A binder at this site had to cover an exposed, largely nonpolar stretch of helix while accommodating charged side chains along it and in the loop beyond. Burying nonpolar surface is favorable, but burying a charge without a partner is costly. The target was an antibiotic biosynthesis monooxygenase from Actinomycetota, and the binder a 77-residue minibinder.

Target sequence: MIVVTEHRAGDDFLAPATQLLEVLAAAEGFISGQVGRSPDEPDIWIVSTRWRDVGSMRRGFGSFDAKVAAAPVMLSASDRVSAYEVLVQATPGELVDRSSDRA

Starting binder: SPLEKLKQILENLKDLLSQLEEEGSASEAQEAAFELLAEMPEEYVEAYPEHLNNPEVKEIFAEMDRLKIEIIEIMNQ

Predicted complex (target, then binder):
């Protein structure tokens, strides 16, 4: 599973977004996460996380600590769809069909 | 600490109210943030039942209730 949110915010976004990733990174089934900012539009950010499956994603975001950390990040989120199934994944020299990751 | 987490929830409600007062309406993301924040006093008590009778926690809950009322009024405009 991939969760990606887009945000319009100032430089003070980095701290709460980093704290959210720290909490989520401790959750079972967390794979990776990133906070990114557009170099061309520096008030536009993304928060991206990758999860083993839907269940691990829901448990990770559903914890009390994750909700505390997520709330200030959500205040600037756009209204776009944020949760995605991983259908194809590539790493250096490898391409993998992951359509079976649905749990 | 649990109490500091509760204070953070309170500050998040204050920040949301401030945004809504400035903007005059709520986005879907702000409504989702409110729904998340509004359930957290109950989740706090479930996680830390020993705090149910703590006077500081009760004062924070009372302030949260006032903020929730103000936020709901803006969302219903």

Nothing was tested at the bench, so all structures and effects on binding are model predictions. Each trial altered the parent sequence, meaning the best design up to then. Below, residues numbered above 60 are the target's, and all others are the binder's.

## Trial 1: positions 8, 28, 36, 43

Changing Q to D at position 8, E to I at 28, L to Y at 36 and E to Q at 43 gave a large predicted loss. In the parent, Q8 on helix 1 lay against V68. On helix 2, E28 met D79, L36 covered K67 and A71, and E43 formed a salt bridge with K67. The variant could not be placed reliably, leaving the cause open.

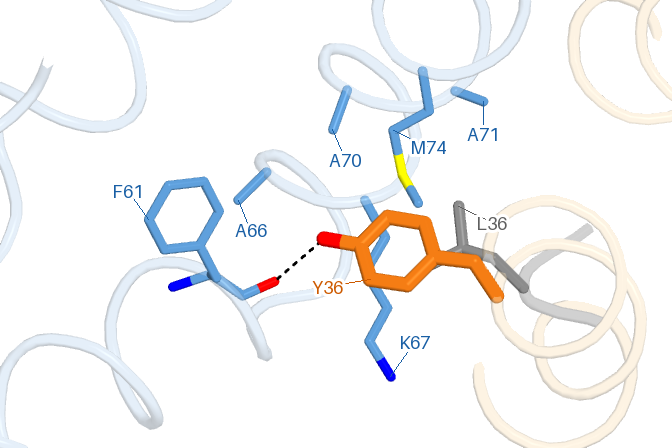
L to Y at position 36 near target K67, A71 and M74, with the old side chain gray, the new one orange and target residues blue. Throughout, dashed lines are the polar contacts of just the one model drawn; a bond that most other predictions lack is treated as absent in the text.

## Trial 2: positions 36, 43

With L to F at position 36 and E to D at 43, the design ranked lower. F36 touched K67 and M74 rather than K67 and A71, while D43 kept the salt bridge and Y48 reached F64. The rigid ring or the shorter acid may have fitted less well.

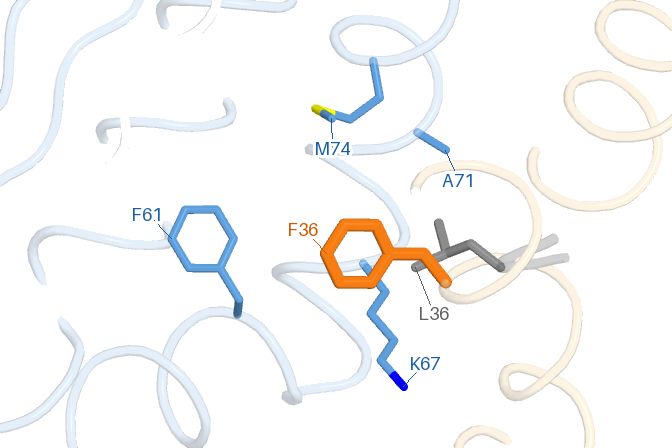
L to F at position 36 beside target K67, A71 and M74.

## Trial 3: positions 15, 36

D to Q at position 15 and L to P at 36 were expected to hurt. D15, on helix 1, had only grazed L75. No dependable pose emerged, but proline lacks a backbone NH and may have distorted helix 2.

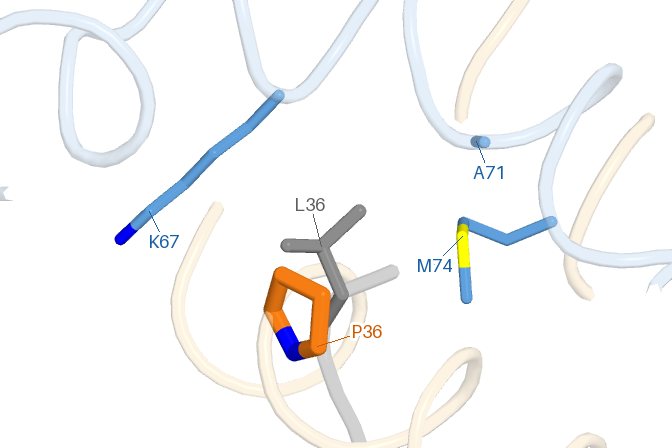
L to P at position 36 beside target K67, A71 and M74.

## Trial 4: positions 12, 22

N to S at position 12 and E to K at 22, both on helix 1, brought a predicted gain and were carried forward. N12 had rested on A71 and P72, which the smaller serine only brushed, and L36 lost contact with A71. Position 22 had no lasting target contact in either form. Serine may have eased crowding, though the contacts offered no clear explanation.

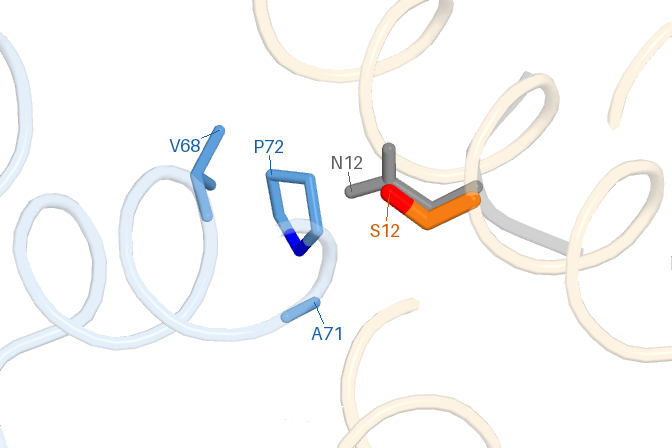
N to S at position 12 facing target V68, A71 and P72.

## Trial 5: positions 19, 28, 29, 44

Q to E at position 19, E to K at 28, A to K at 29 and Y to I at 44 made binding far less likely, by the model. The binder's Q19, on helix 1, had skimmed L75. On helix 2, A29 had nestled against A77, and Y44 against F64. With the pose uncertain, crowding at the loop and loss of the ring were both possible causes.

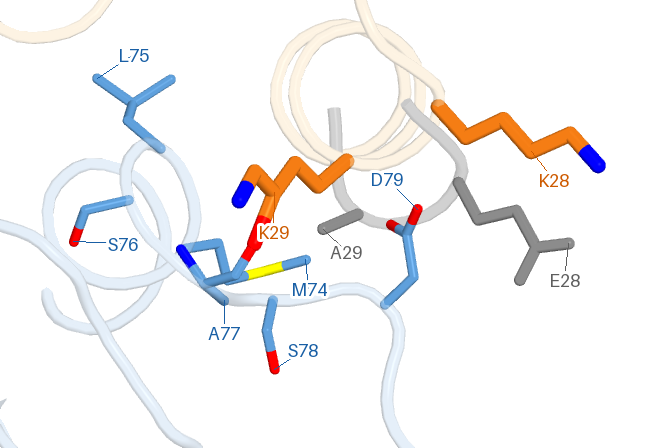
E to K at position 28 and A to K at 29 near target A77, S78 and D79.

## Trial 6: positions 16, 37

The design with L to F at position 16 and L to A at 37 was far inferior by the score. L16 on helix 1 had covered L75, and L37 on helix 2 had covered A71. No reliable complex was found; adding bulk to one helix while hollowing the other may have spoiled their shared nonpolar face.

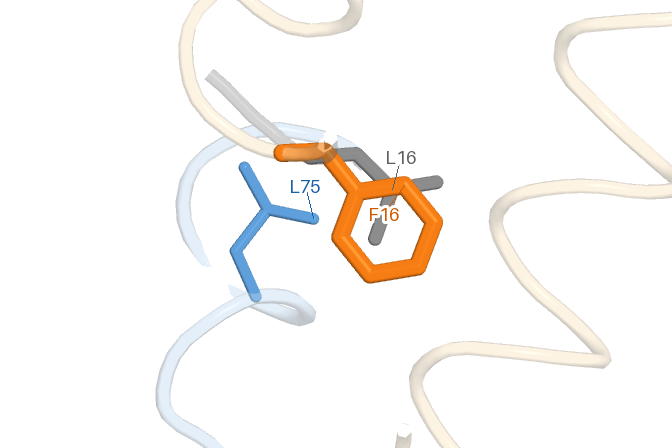
L to F at position 16 near target L75, laid onto the earlier design's pose.

## Trial 7: positions 19, 33, 36, 43

Q to N at position 19, A to I at 33, L to M at 36 and E to I at 43 ranked much lower. N19 still grazed L75, I33 on helix 2 kept alanine's contact with M74, and M36 traded M74 for A71. I43 could not form the K67 salt bridge, and L37 and M40 lost their contacts with A71 and V68, respectively. The missing charge pair was a plausible contributor.

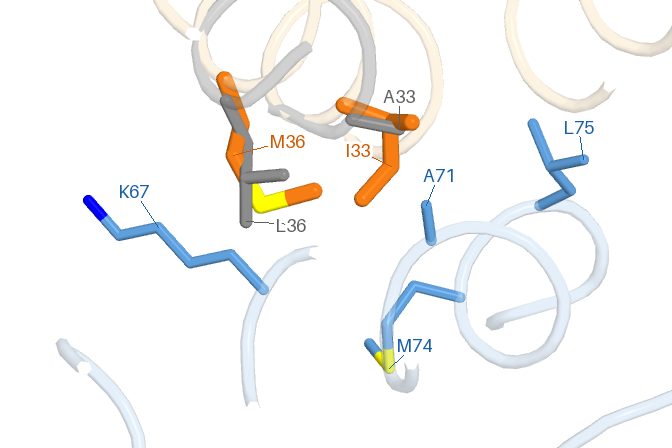
A to I at position 33 and L to M at 36 near target K67, A71, M74 and L75.

## Trial 8: positions 8, 12, 40, 43

A large predicted loss followed Q to E at position 8, S to D at 12, M to S at 40 and E to R at 43. M40, on helix 2, had spanned F64, K67 and V68, beyond a serine's reach. The pose was unresolved, but acids facing nonpolar surface and an arginine facing K67 were also likely liabilities.

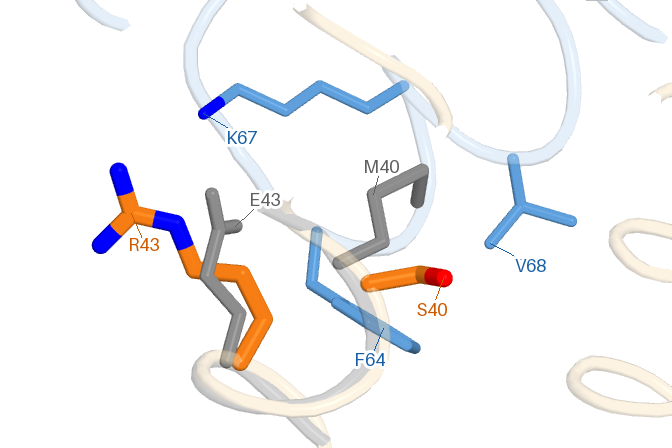
M to S at position 40 and E to R at 43 near target F64, K67 and V68, laid onto the earlier design's pose.

## Trial 9: positions 15, 28

D to L at position 15 and E to S at 28 left the ranking about level, and the parent stayed. L15 settled against L75. S28 removed a like charge beside D79 but also lost the backbone hydrogen bond to it, so the effects may have cancelled.

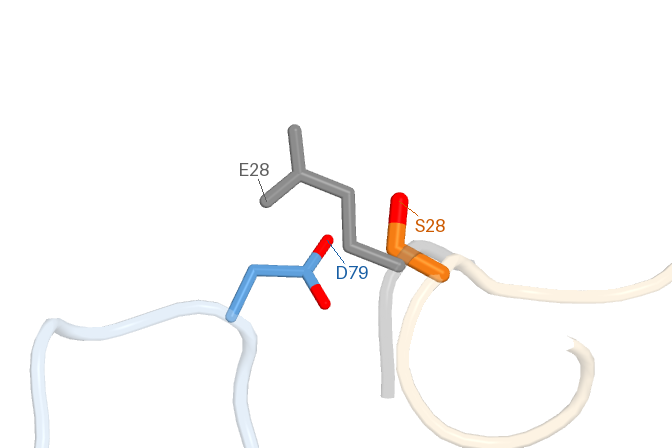
E to S at position 28 beside target D79.

## Trial 10: positions 29, 36

A to R at position 29 and L to Y at 36 were expected to hurt greatly. R29 and Y36 added hydrogen bonds to the backbones of A77 and K67, respectively, while E28 lost its bond to D79. The new bonds may not have repaid the cost of fitting two bulky side chains.

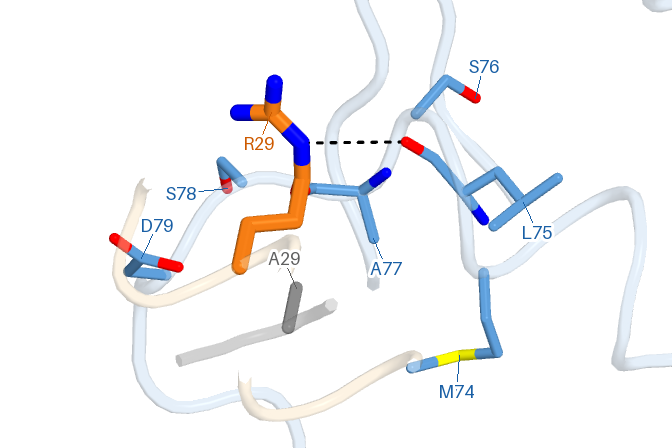
A to R at position 29 near target A77, S78 and D79.

## Trial 11: positions 8, 19, 28, 30

Q to N at position 8, Q to I at 19, E to D at 28 and Q to G at 30 proved far inferior by the score. N8 hardly reached V68, I19 stayed marginal at L75, and D28 kept a negative charge beside D79. G30 gave up a faint contact with L75, and its flexibility may have weakened helix 2.

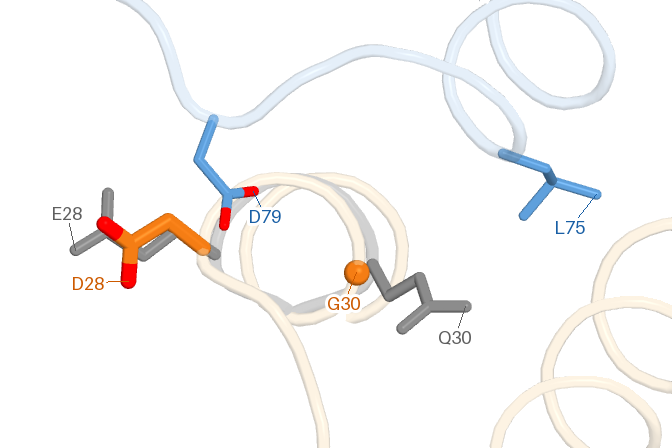
E to D at position 28 and Q to G at 30 near target L75 and D79.

## Trial 12: positions 28, 44

E to R at position 28 and Y to F at 44 made binding more likely, by the model, and entered the parent sequence. R28 kept the backbone hydrogen bond to D79 without the like charge, although no salt bridge appeared. F44 stayed against F64, minus a hydroxyl. Less repulsion, a more nonpolar ring or both could have helped.

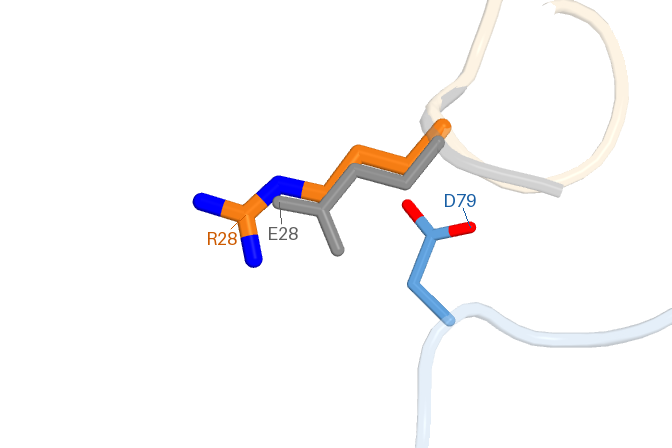
E to R at position 28 beside target D79.

## Trial 13: positions 12, 19

S to N at position 12 and Q to E at 19 ranked far lower. The restored asparagine bonded to V68's backbone, but E19 drifted from L75. L16 also left L75, A29 left A77, and R28 lost its hydrogen bond to D79, suggesting that this end of the binder had shifted.

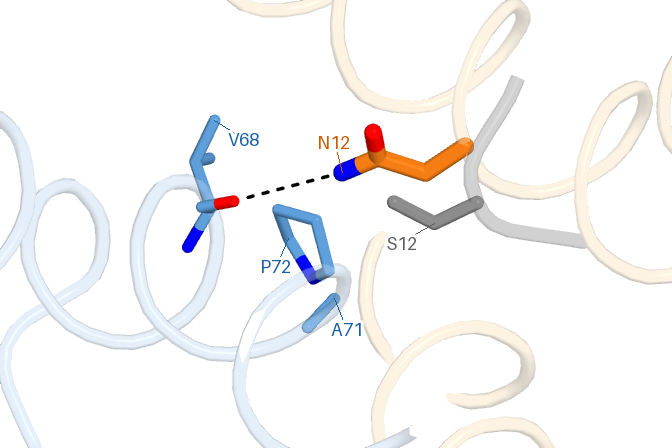
S to N at position 12 facing target V68, A71 and P72.

## Trial 14: positions 40, 44

M to Q at position 40 and F to V at 44 produced a large predicted loss. Both original residues had leaned on F64, and the variant had no trustworthy pose. A polar amide and a short branched side chain probably covered that ring poorly.

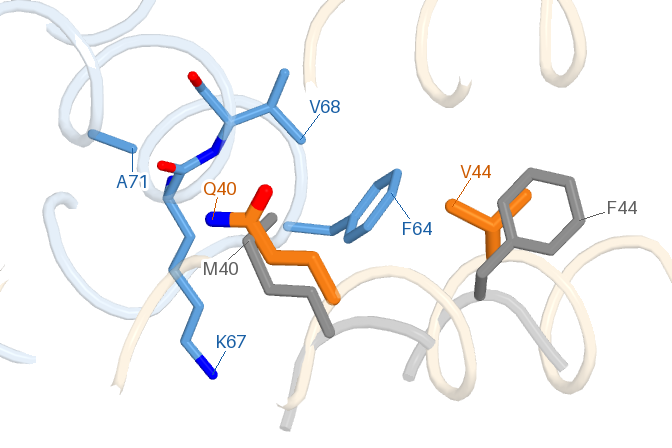
M to Q at position 40 and F to V at 44 near target F64, K67 and V68.

## Trial 15: positions 15, 29, 33, 36

D to T at position 15, A to T at 29, A to V at 33 and L to M at 36 were superior by the score and were kept. T15 and V33 both gained contact with L75, whose backbone now bonded to the binder's Q19, and M36 lay across K67 and A71. T29 lost alanine's contact with A77 but added hydrogen bonds to S78's backbone and to D79. Modest enlargements seemed to suit this surface, though none was tested alone, and M36 had also featured in trial 7's loss.

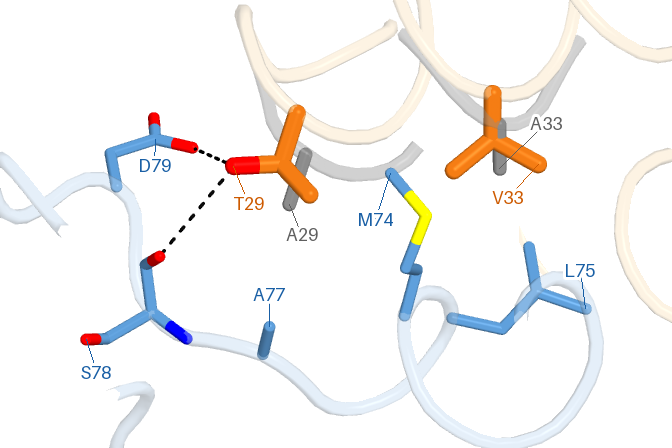
A to T at position 29 and A to V at 33 near target M74, L75, S78 and D79.

## Trial 16: positions 36, 37

M to G at position 36 and L to V at 37 were expected to hurt. The shorter residues scarcely reached K67 and A71, and T29 lost a hydrogen bond to D79. New contacts nearby, including V33 with A71, apparently did not compensate for the thinner packing.

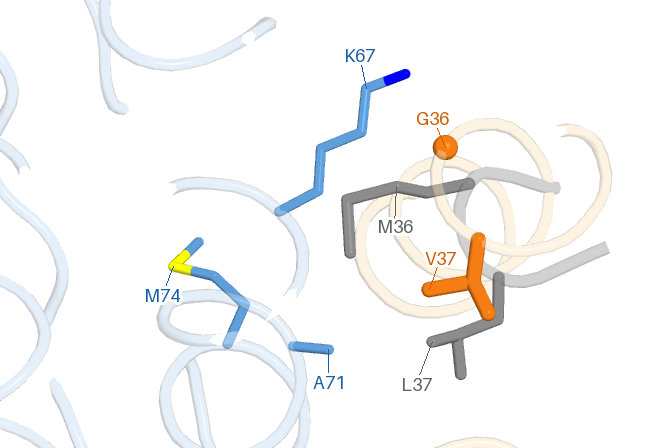
M to G at position 36 and L to V at 37 near target K67, A71 and M74.

## Trial 17: positions 5, 9, 27, 28

K to Y at position 5, I to Y at 9, S to N at 27 and R to K at 28 ranked much lower. On helix 1, both tyrosines lay on V68 and abandoned F64, and the K5 salt bridge to D65 vanished. N27, in the loop, lost a light touch on D79, and K28 lost the backbone bond to it. The rings may have displaced M40, which left K67 and V68.

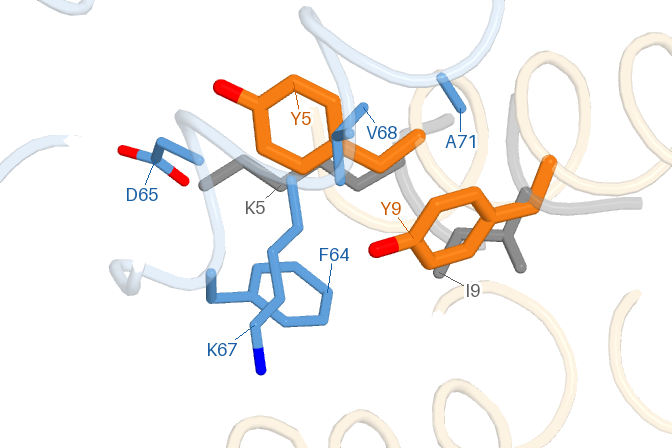
K to Y at position 5 and I to Y at 9 near target F64, D65 and V68.

## What the predictions favored

The best design came from trial 15 and combined its substitutions with those of trials 4 and 12. It ranked far above the start, with a confidently modelled interface.

Final binder: SPLEKLKQILESLKTLLSQLEKEGSASRTQEAVFEMLAEMPEEFVEAYPEHLNNPEVKEIFAEMDRLKIEIIEIMNQ

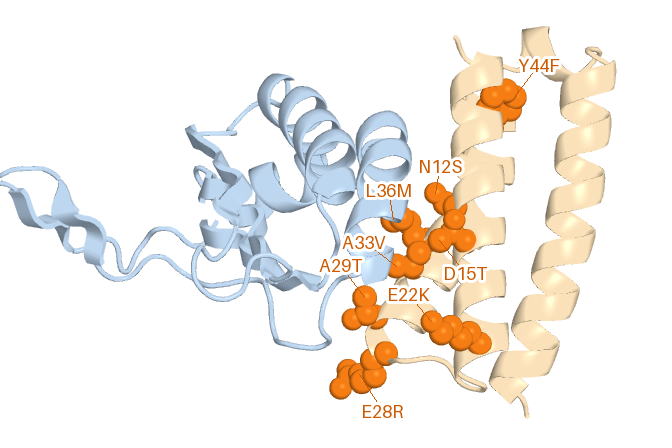
The final complex, with the target pale blue, the binder pale orange and side chains that differ from the start as orange spheres.

The predictions favored a continuous nonpolar face: I9, M40 and F44 around F64, leucine or methionine at 36 and leucine at 37 along the target helix, and T15, L16 and V33 around L75. Charge pairs flanked it, K5 with D65 and E43 with K67. The preferred designs also had a small serine at 12, glutamine at 8 and 19, and R28 with a compact, hydrogen-bonding T29 at the D79 loop.

Because substitutions came in groups, individual preferences remained inferences. The changes to avoid, by the model, were rings at 5, 9, 16 or 36, long basic side chains at 29, loss of the acid at 43, proline or glycine in helix 2, and smaller or more polar residues at 37, 40 and 44.